# Minibinder variants against an actinomycete Aha1-like protein

Target sequence: MVQLLGCRRANRLSLREGAEMATENPAAVADTEELTVRRTIRIAAPREKVWAAVTEPAHISRWFAATVLDPQGDGSITFEGYGTVPLRVAAIDPQDSVTYLWNNDDNLGVHPAEVDEASATRFTFTLADDQDGTRLTVVESGFGATSDPAANVQSHRQGWTDELDKLVALLEDGVELAGARA

Starting binder, 94 residues: EKFVFNGFETGRLLRLADEGGQEEALEFQREKLREAIEEREREGPRSEDERESLELLRDAYEAADYALRNDVSAEEKKEVIKAVLEVVKEVRAR

Folding the sequences together gives this model.
Amino acid sequence: MVQLLGCRRANRLSLREGAEMATENPAAVADTEELTVRRTIRIAAPREKVWAAVTEPAHISRWFAATVLDPQGDGSITFEGYGTVPLRVAAIDPQDSVTYLWNNDDNLGVHPAEVDEASATRFTFTLADDQDGTRLTVVESGFGATSDPAANVQSHRQGWTDELDKLVALLEDGVELAGARA
Amino acid sequence: EKFVFNGFETGRLLRLADEGGQEEALEFQREKLREAIEEREREGPRSEDERESLELLRDAYEAADYALRNDVSAEEKKEVIKAVLEVVKEVRAR
Repeated sequence: MVQLLGCRRANRLSLREGAEMATENPAAVADTEELTVRRTIRIAAPREKVWAAVTEPAHISRWFAATVLDPQGDGSITFEGYGTVPLRVAAIDPQDSVTYLWNNDDNLGVHPAEVDEASATRFTFTLADDQDGTRLTVVESGFGATSDPAANVQSHRQGWTDELDKLVALLEDGVELAGARA
Repeated sequence: EKFVFNGFETGRLLRLADEGGQEEALEFQREKLREAIEEREREGPRSEDERESLELLRDAYEAADYALRNDVSAEEKKEVIKAVLEVVKEVRAR
């Protein structure tokens, strides 16, 4: 039954037999009192490539989900098989951090067409140098205003765990993992 | 208050479907569908749309459960995972 664990284990063993070991990163962690999700990962890639991957819509679209942003920083993310959520750039410190707002409430069947700040969560990517690579931290907060804060915290914890592994695979190995395809 | 699948979970399910994790994907889908069905049954559907949505979710649950309980191929499991995602997408749009 441990097919995912077995697939992940076997996949890593296959990669090791034919390729370099991929960077292993811890899963995202939820803080159930502060209602936050945090994950810190190391990516064996230059800072400028990591920055482009989390700020440029075309690059975000390669690992995360189909992303559009207009010049004002307003846009959306469309998850294959699910639907579209609104997105807004709330703050940017070039090469250091970017903060987004979105309405990605997992307990709702419909999302607003534009960011509704009263119910939005916010997530910040922060970059730091780490030897030859880059350390990236995501923190998402503001779940208290969502329809079910505890449920959203846990689902987004799993989401950041899964999605940032796809970012690592893209930047270290040039591999686009399934789940970002049409 | 339960949800079926969010955008993150949908991406994970599609990855599992392609990468040899079909059983794990179906188990996840079955459990989430069971939770969604139980919540809607507890509340009681009040419109034709809600009754149809509940039937769609029941059909999806039965497909996932069948694929887990029977000796179906990995490709058949992948097809079921994707069909369940389409049903959930339709229910979400109502």

The target was an Activator of Hsp90 ATPase homologue 1/2-like C-terminal domain-containing protein from Actinomycetes. Its site included a largely aromatic pocket (F64, W102, H156, G159, E163), occupied by binder F8, and two neighbouring stretches, F79 to Y82 and N104 to V110. All structures and outcomes were computed, so experiments might show something different.

## 1. K2H, N6Y, R92N

Engineered into the starting binder, K2H, N6Y and R92N loosened predicted binding. Binder N6 had hydrogen-bonded to target D106, R92 had rested against target Y82 and G109, and K2 had grazed target N107. The candidate could not be placed reliably, and no single change could be blamed.

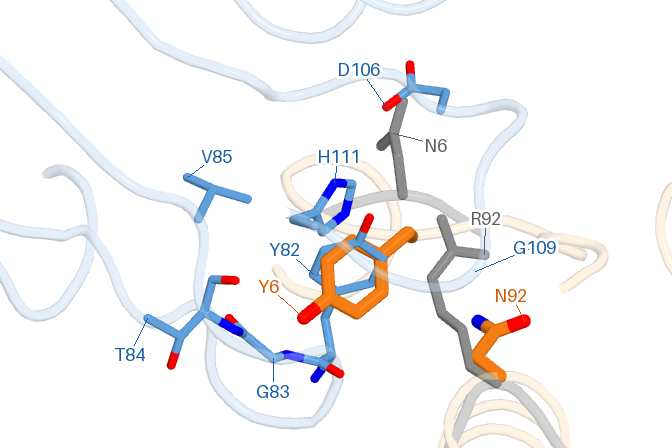
N6Y and R92N overlaid on the earlier pose near target Y82, D106 and G109, with old side chains gray, new ones orange and target residues blue. Throughout, dashed lines are the polar contacts of just the one model drawn; some don't hold up in repeat predictions, and the text doesn't count them.

## 2. N6Y, R92A

The computed verdict on N6Y with R92A was destabilizing. No dependable pose emerged. Tyrosine may have been too bulky to keep the hydrogen bond to target D106, or alanine too short to reach target Y82 and G109.

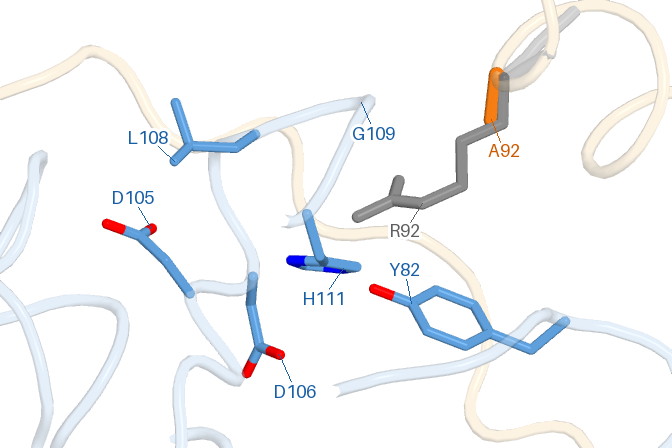
R92A overlaid on the earlier pose near target Y82 and G109.

## 3. R92Q

With R92Q alone, predicted binding came out weaker than for the start, which remained the incumbent. The new pose was uncertain, but the result suggested that arginine's reach or charge mattered beside target Y82 and G109.

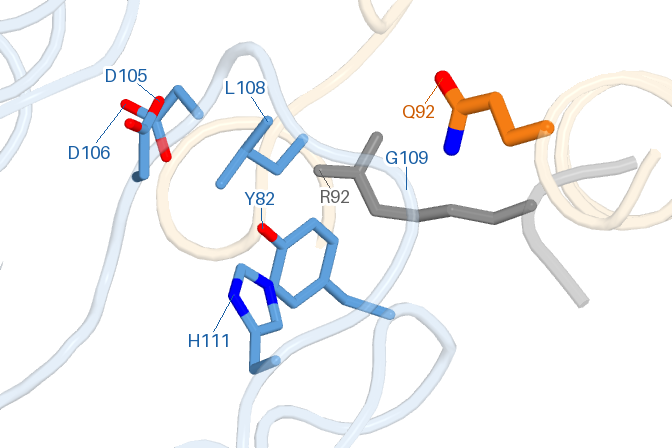
R92Q near target Y82, D106 and G109.

## 4. L85I

L85I greatly stabilized the modelled complex and was carried forward. In binder helix 4, leucine had only brushed target G81, whereas isoleucine settled against it. Glycine leaves its backbone exposed, and a side chain branching nearer the helix may have fitted that surface more closely.

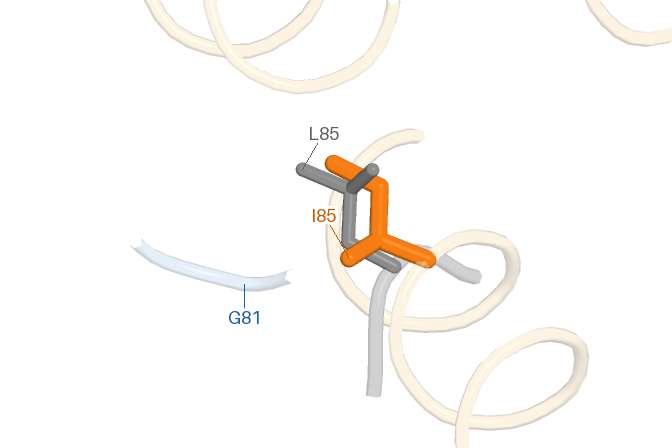
L85I beside target G81.

## 5. K2L, T10K

With K2L and T10K, the binder was predicted to grip far worse. Its loop residue K2 had lain against target N107, and T10, in helix 1, against target G81 and Y82. Lysine might have crowded the latter pair, but there was no trustworthy pose to check.

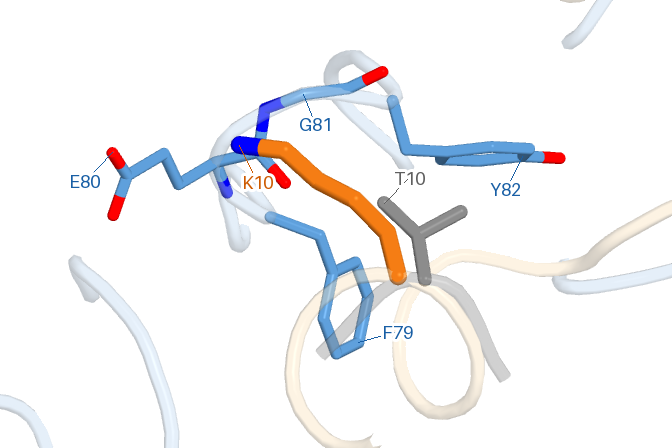
T10K overlaid on the earlier pose near target G81 and Y82.

## 6. F3Y, G7V, I85T

Introduced into the incumbent, F3Y, G7V and I85T sharply loosened predicted binding, leaving the pose unresolved. Binder F3 had contacted target Y82, D106, L108 and G109. Valine may have overfilled the space where G7 skimmed target F79 and Y82, or polar threonine may have weakened the contact with target G81.

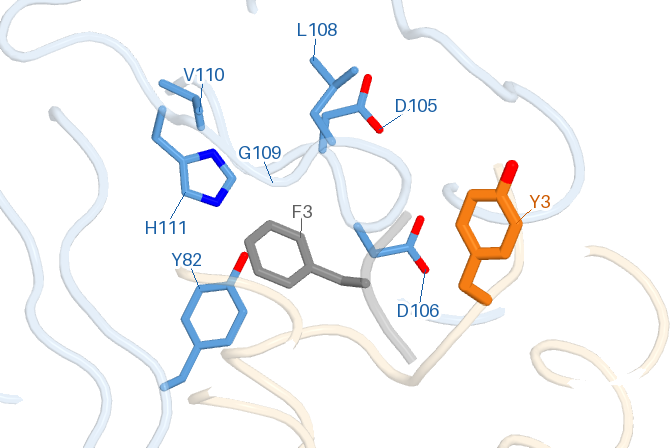
F3Y overlaid on the earlier pose near target Y82, D106 and L108.

## 7. F8V, E9K

For F8V with E9K, the modelled verdict was strongly destabilizing, with no reliable pose. Binder F8 had sat in the aromatic pocket, while E9 had no lasting contact. Losing the ring was the likelier cause, although the charge reversal was not tested separately.

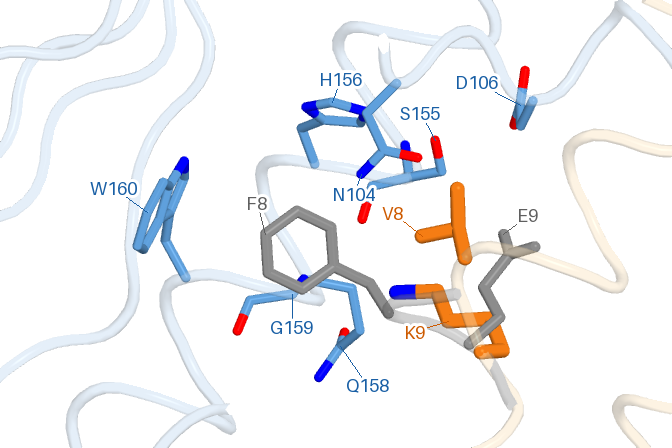
F8V and E9K overlaid on the earlier pose near target H156, G159 and W160.

## 8. K2Q, F8Y, K89Q

With K2Q, F8Y and K89Q, computed binding came out far weaker than for the incumbent, and placement was uncertain. Tyrosine's hydroxyl may have lacked a partner in the pocket. However, the binder also lost two positive charges: K2 against target N107, and K89 at the fringe of target G81 and Y82.

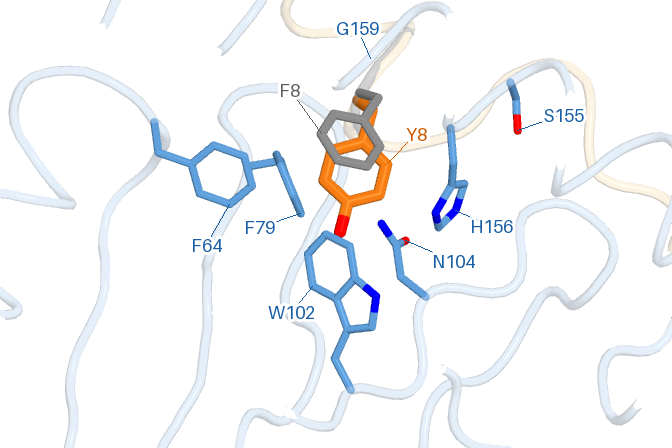
F8Y overlaid on the earlier pose near target F64, W102 and H156.

## 9. E1G, F3G, G7A

Together, E1G, F3G and G7A stabilized the predicted complex, giving a new incumbent with a shifted pose. Binder G1 and G3 only grazed target N107, so the broad contacts of F3 were gone. Binder A7 now pressed against target F79 and Y82. Its methyl group plausibly helped, though the changes were not separated.

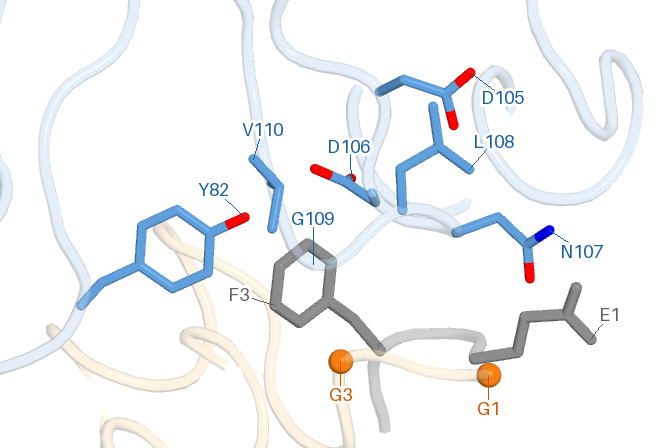
F3G and E1G near target Y82, D106 and N107.

## 10. F8T

With F8T, the binder was expected to grip worse. Threonine hydrogen-bonded to target E163 and touched G159 and D162, but abandoned F64, W102, H156 and W160. As the pose moved, binder N6 lost its bond to target D106, and T10 left target Y82. The polar contact apparently could not replace a buried ring.

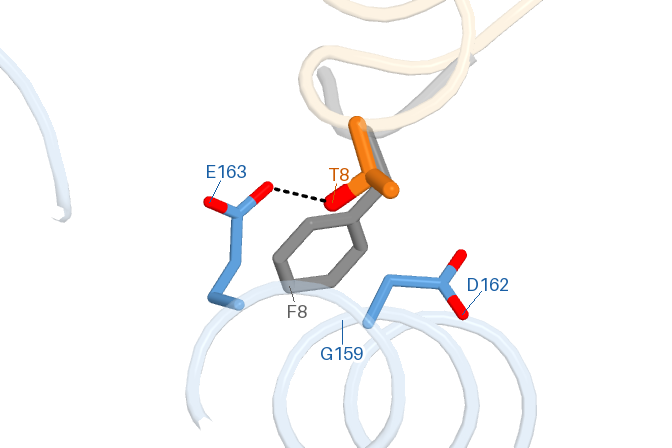
F8T near target G159, D162 and E163, with the old binder overlaid on the new pose.

## 11. T10H

Built into the incumbent, T10H greatly loosened modelled binding. Histidine kept contact with target G81 and Y82 and hydrogen-bonded to the E80 backbone. The pose shifted, and binder N6, R12 and R15 gained contacts with target S155, Q158 and D162, respectively. These gains did not explain the loss.

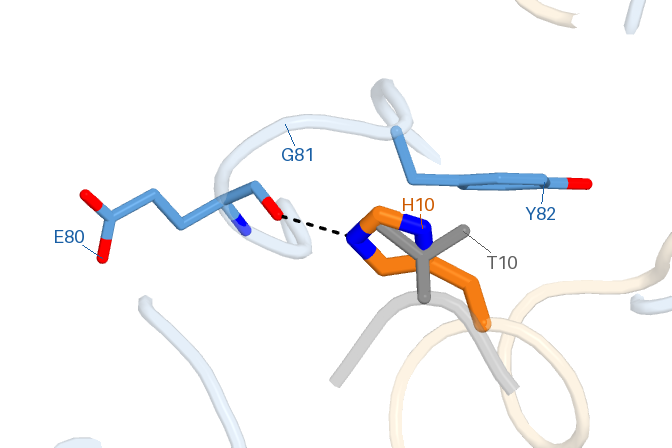
T10H beside target E80, G81 and Y82.

## 12. G11A

The predicted verdict on G11A was stabilizing, and the change was kept. Glycine had made no steady contact, and alanine only brushed target E163. Elsewhere, binder R12 and R15 formed salt bridges with target D162, and N6 hydrogen-bonded to target S155. Alanine favors helices, so it may have steadied helix 1.

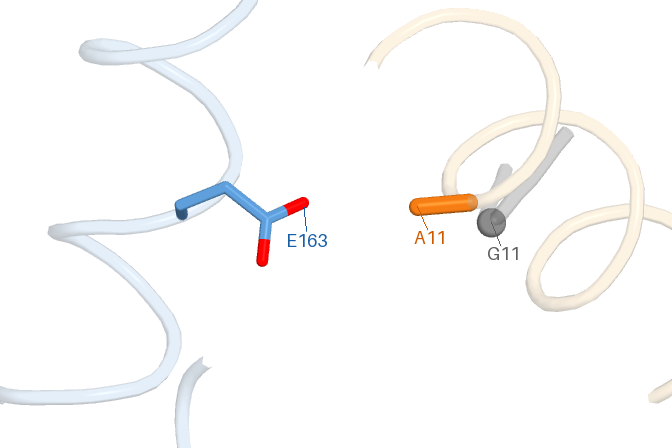
G11A beside target E163.

## 13. A7P

With A7P, predicted binding came out far weaker. Proline still lay against target F79 and Y82, but binder R12 lost its salt bridge to target D162. Proline's constrained backbone and missing amide hydrogen may have disturbed the start of helix 1.

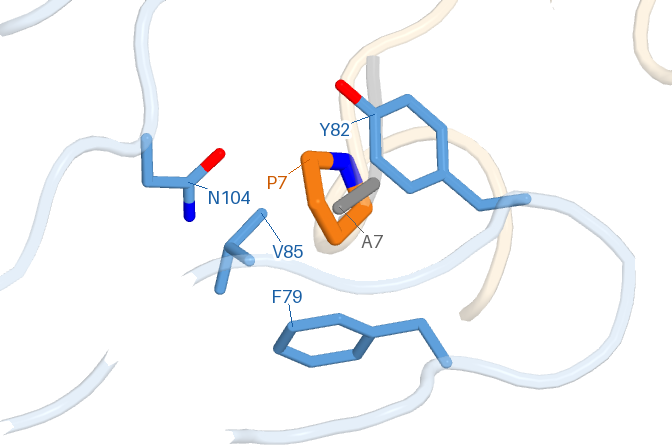
A7P near target F79, Y82 and N104.

## 14. A7E

A7E severely destabilized the computed complex. Glutamate retained contact with target F79 and Y82 and hydrogen-bonded to N104, but probably repelled the nearby D106. Binder F8 traded target W102 for F79, while binder N6 lost its bond to target S155 and T10 left target Y82.

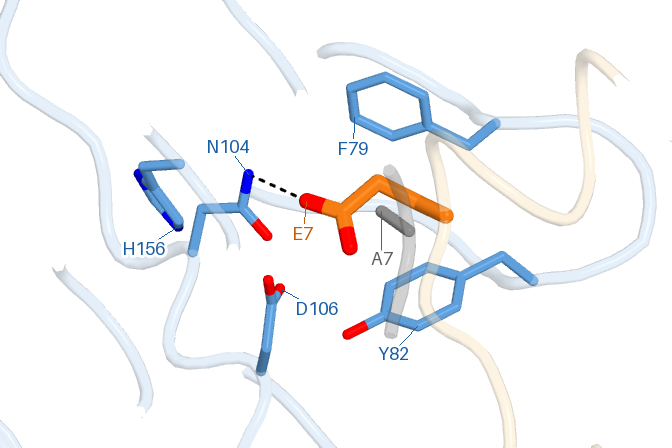
A7E near target F79, Y82, N104 and D106.

## 15. A7S, F8W

With A7S and F8W, the binder was predicted to grip better and became the incumbent. Serine stayed against target F79 and Y82 and bonded to N104 without glutamate's charge. Tryptophan kept the pocket contacts and hydrogen-bonded to target D106. Together they apparently outweighed the loss of bonds from binder N6 to target D106 and S155, and from binder R12 to target D162.

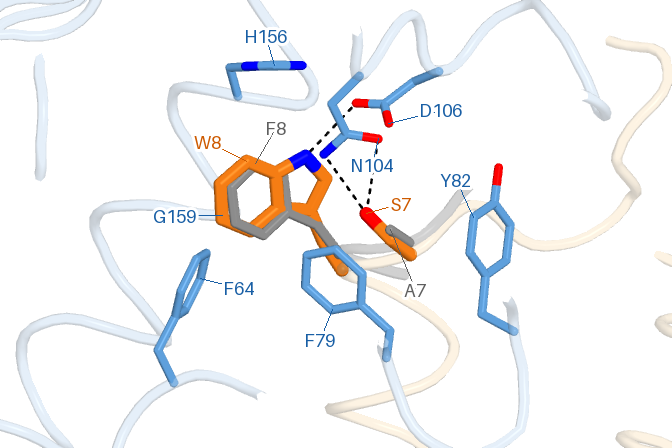
F8W and A7S near target F64, F79, Y82, N104 and D106.

## The best design

Candidate 15 ranked best, with predicted binding far better than at the start. It carried E1G, F3G, G7S, F8W, G11A and L85I.

Final sequence: GKGVFNSWETARLLRLADEGGQEEALEFQREKLREAIEEREREGPRSEDERESLELLRDAYEAADYALRNDVSAEEKKEVIKAVIEVVKEVRAR

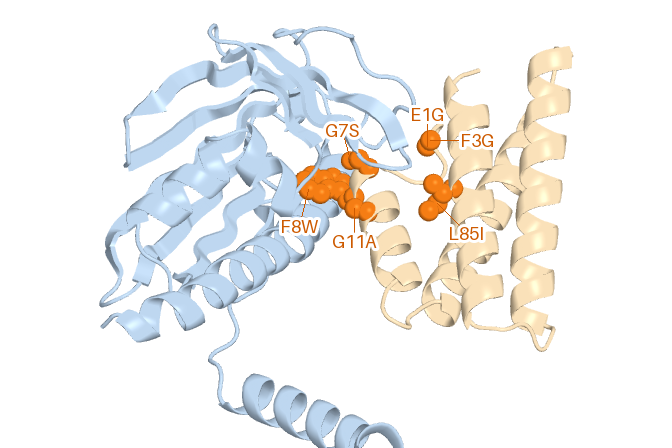
The final complex, with the target pale blue, the binder pale orange and side chains that differ from the start as orange spheres.

## What this target wants

The predictions favored a large ring at binder position 8, phenylalanine or tryptophan, in the target's aromatic pocket. Beside it, position 7 suited a small, uncharged alanine or serine against target F79 and Y82. The best pairing, S7 with W8, also hydrogen-bonded to target N104 and D106.

Around target G81 and Y82, the models preferred compact threonine at binder position 10, branched isoleucine at 85 and long arginine at 92, which in the final design hydrogen-bonded to the backbone of both target residues. Alanine outranked glycine at binder position 11.

The predictions argued against proline or glutamate at binder position 7, threonine at 8, histidine at 10 and glutamine at 92. Valine or tyrosine at 8 and lysine at 10 also fared poorly, though only in combination with other changes.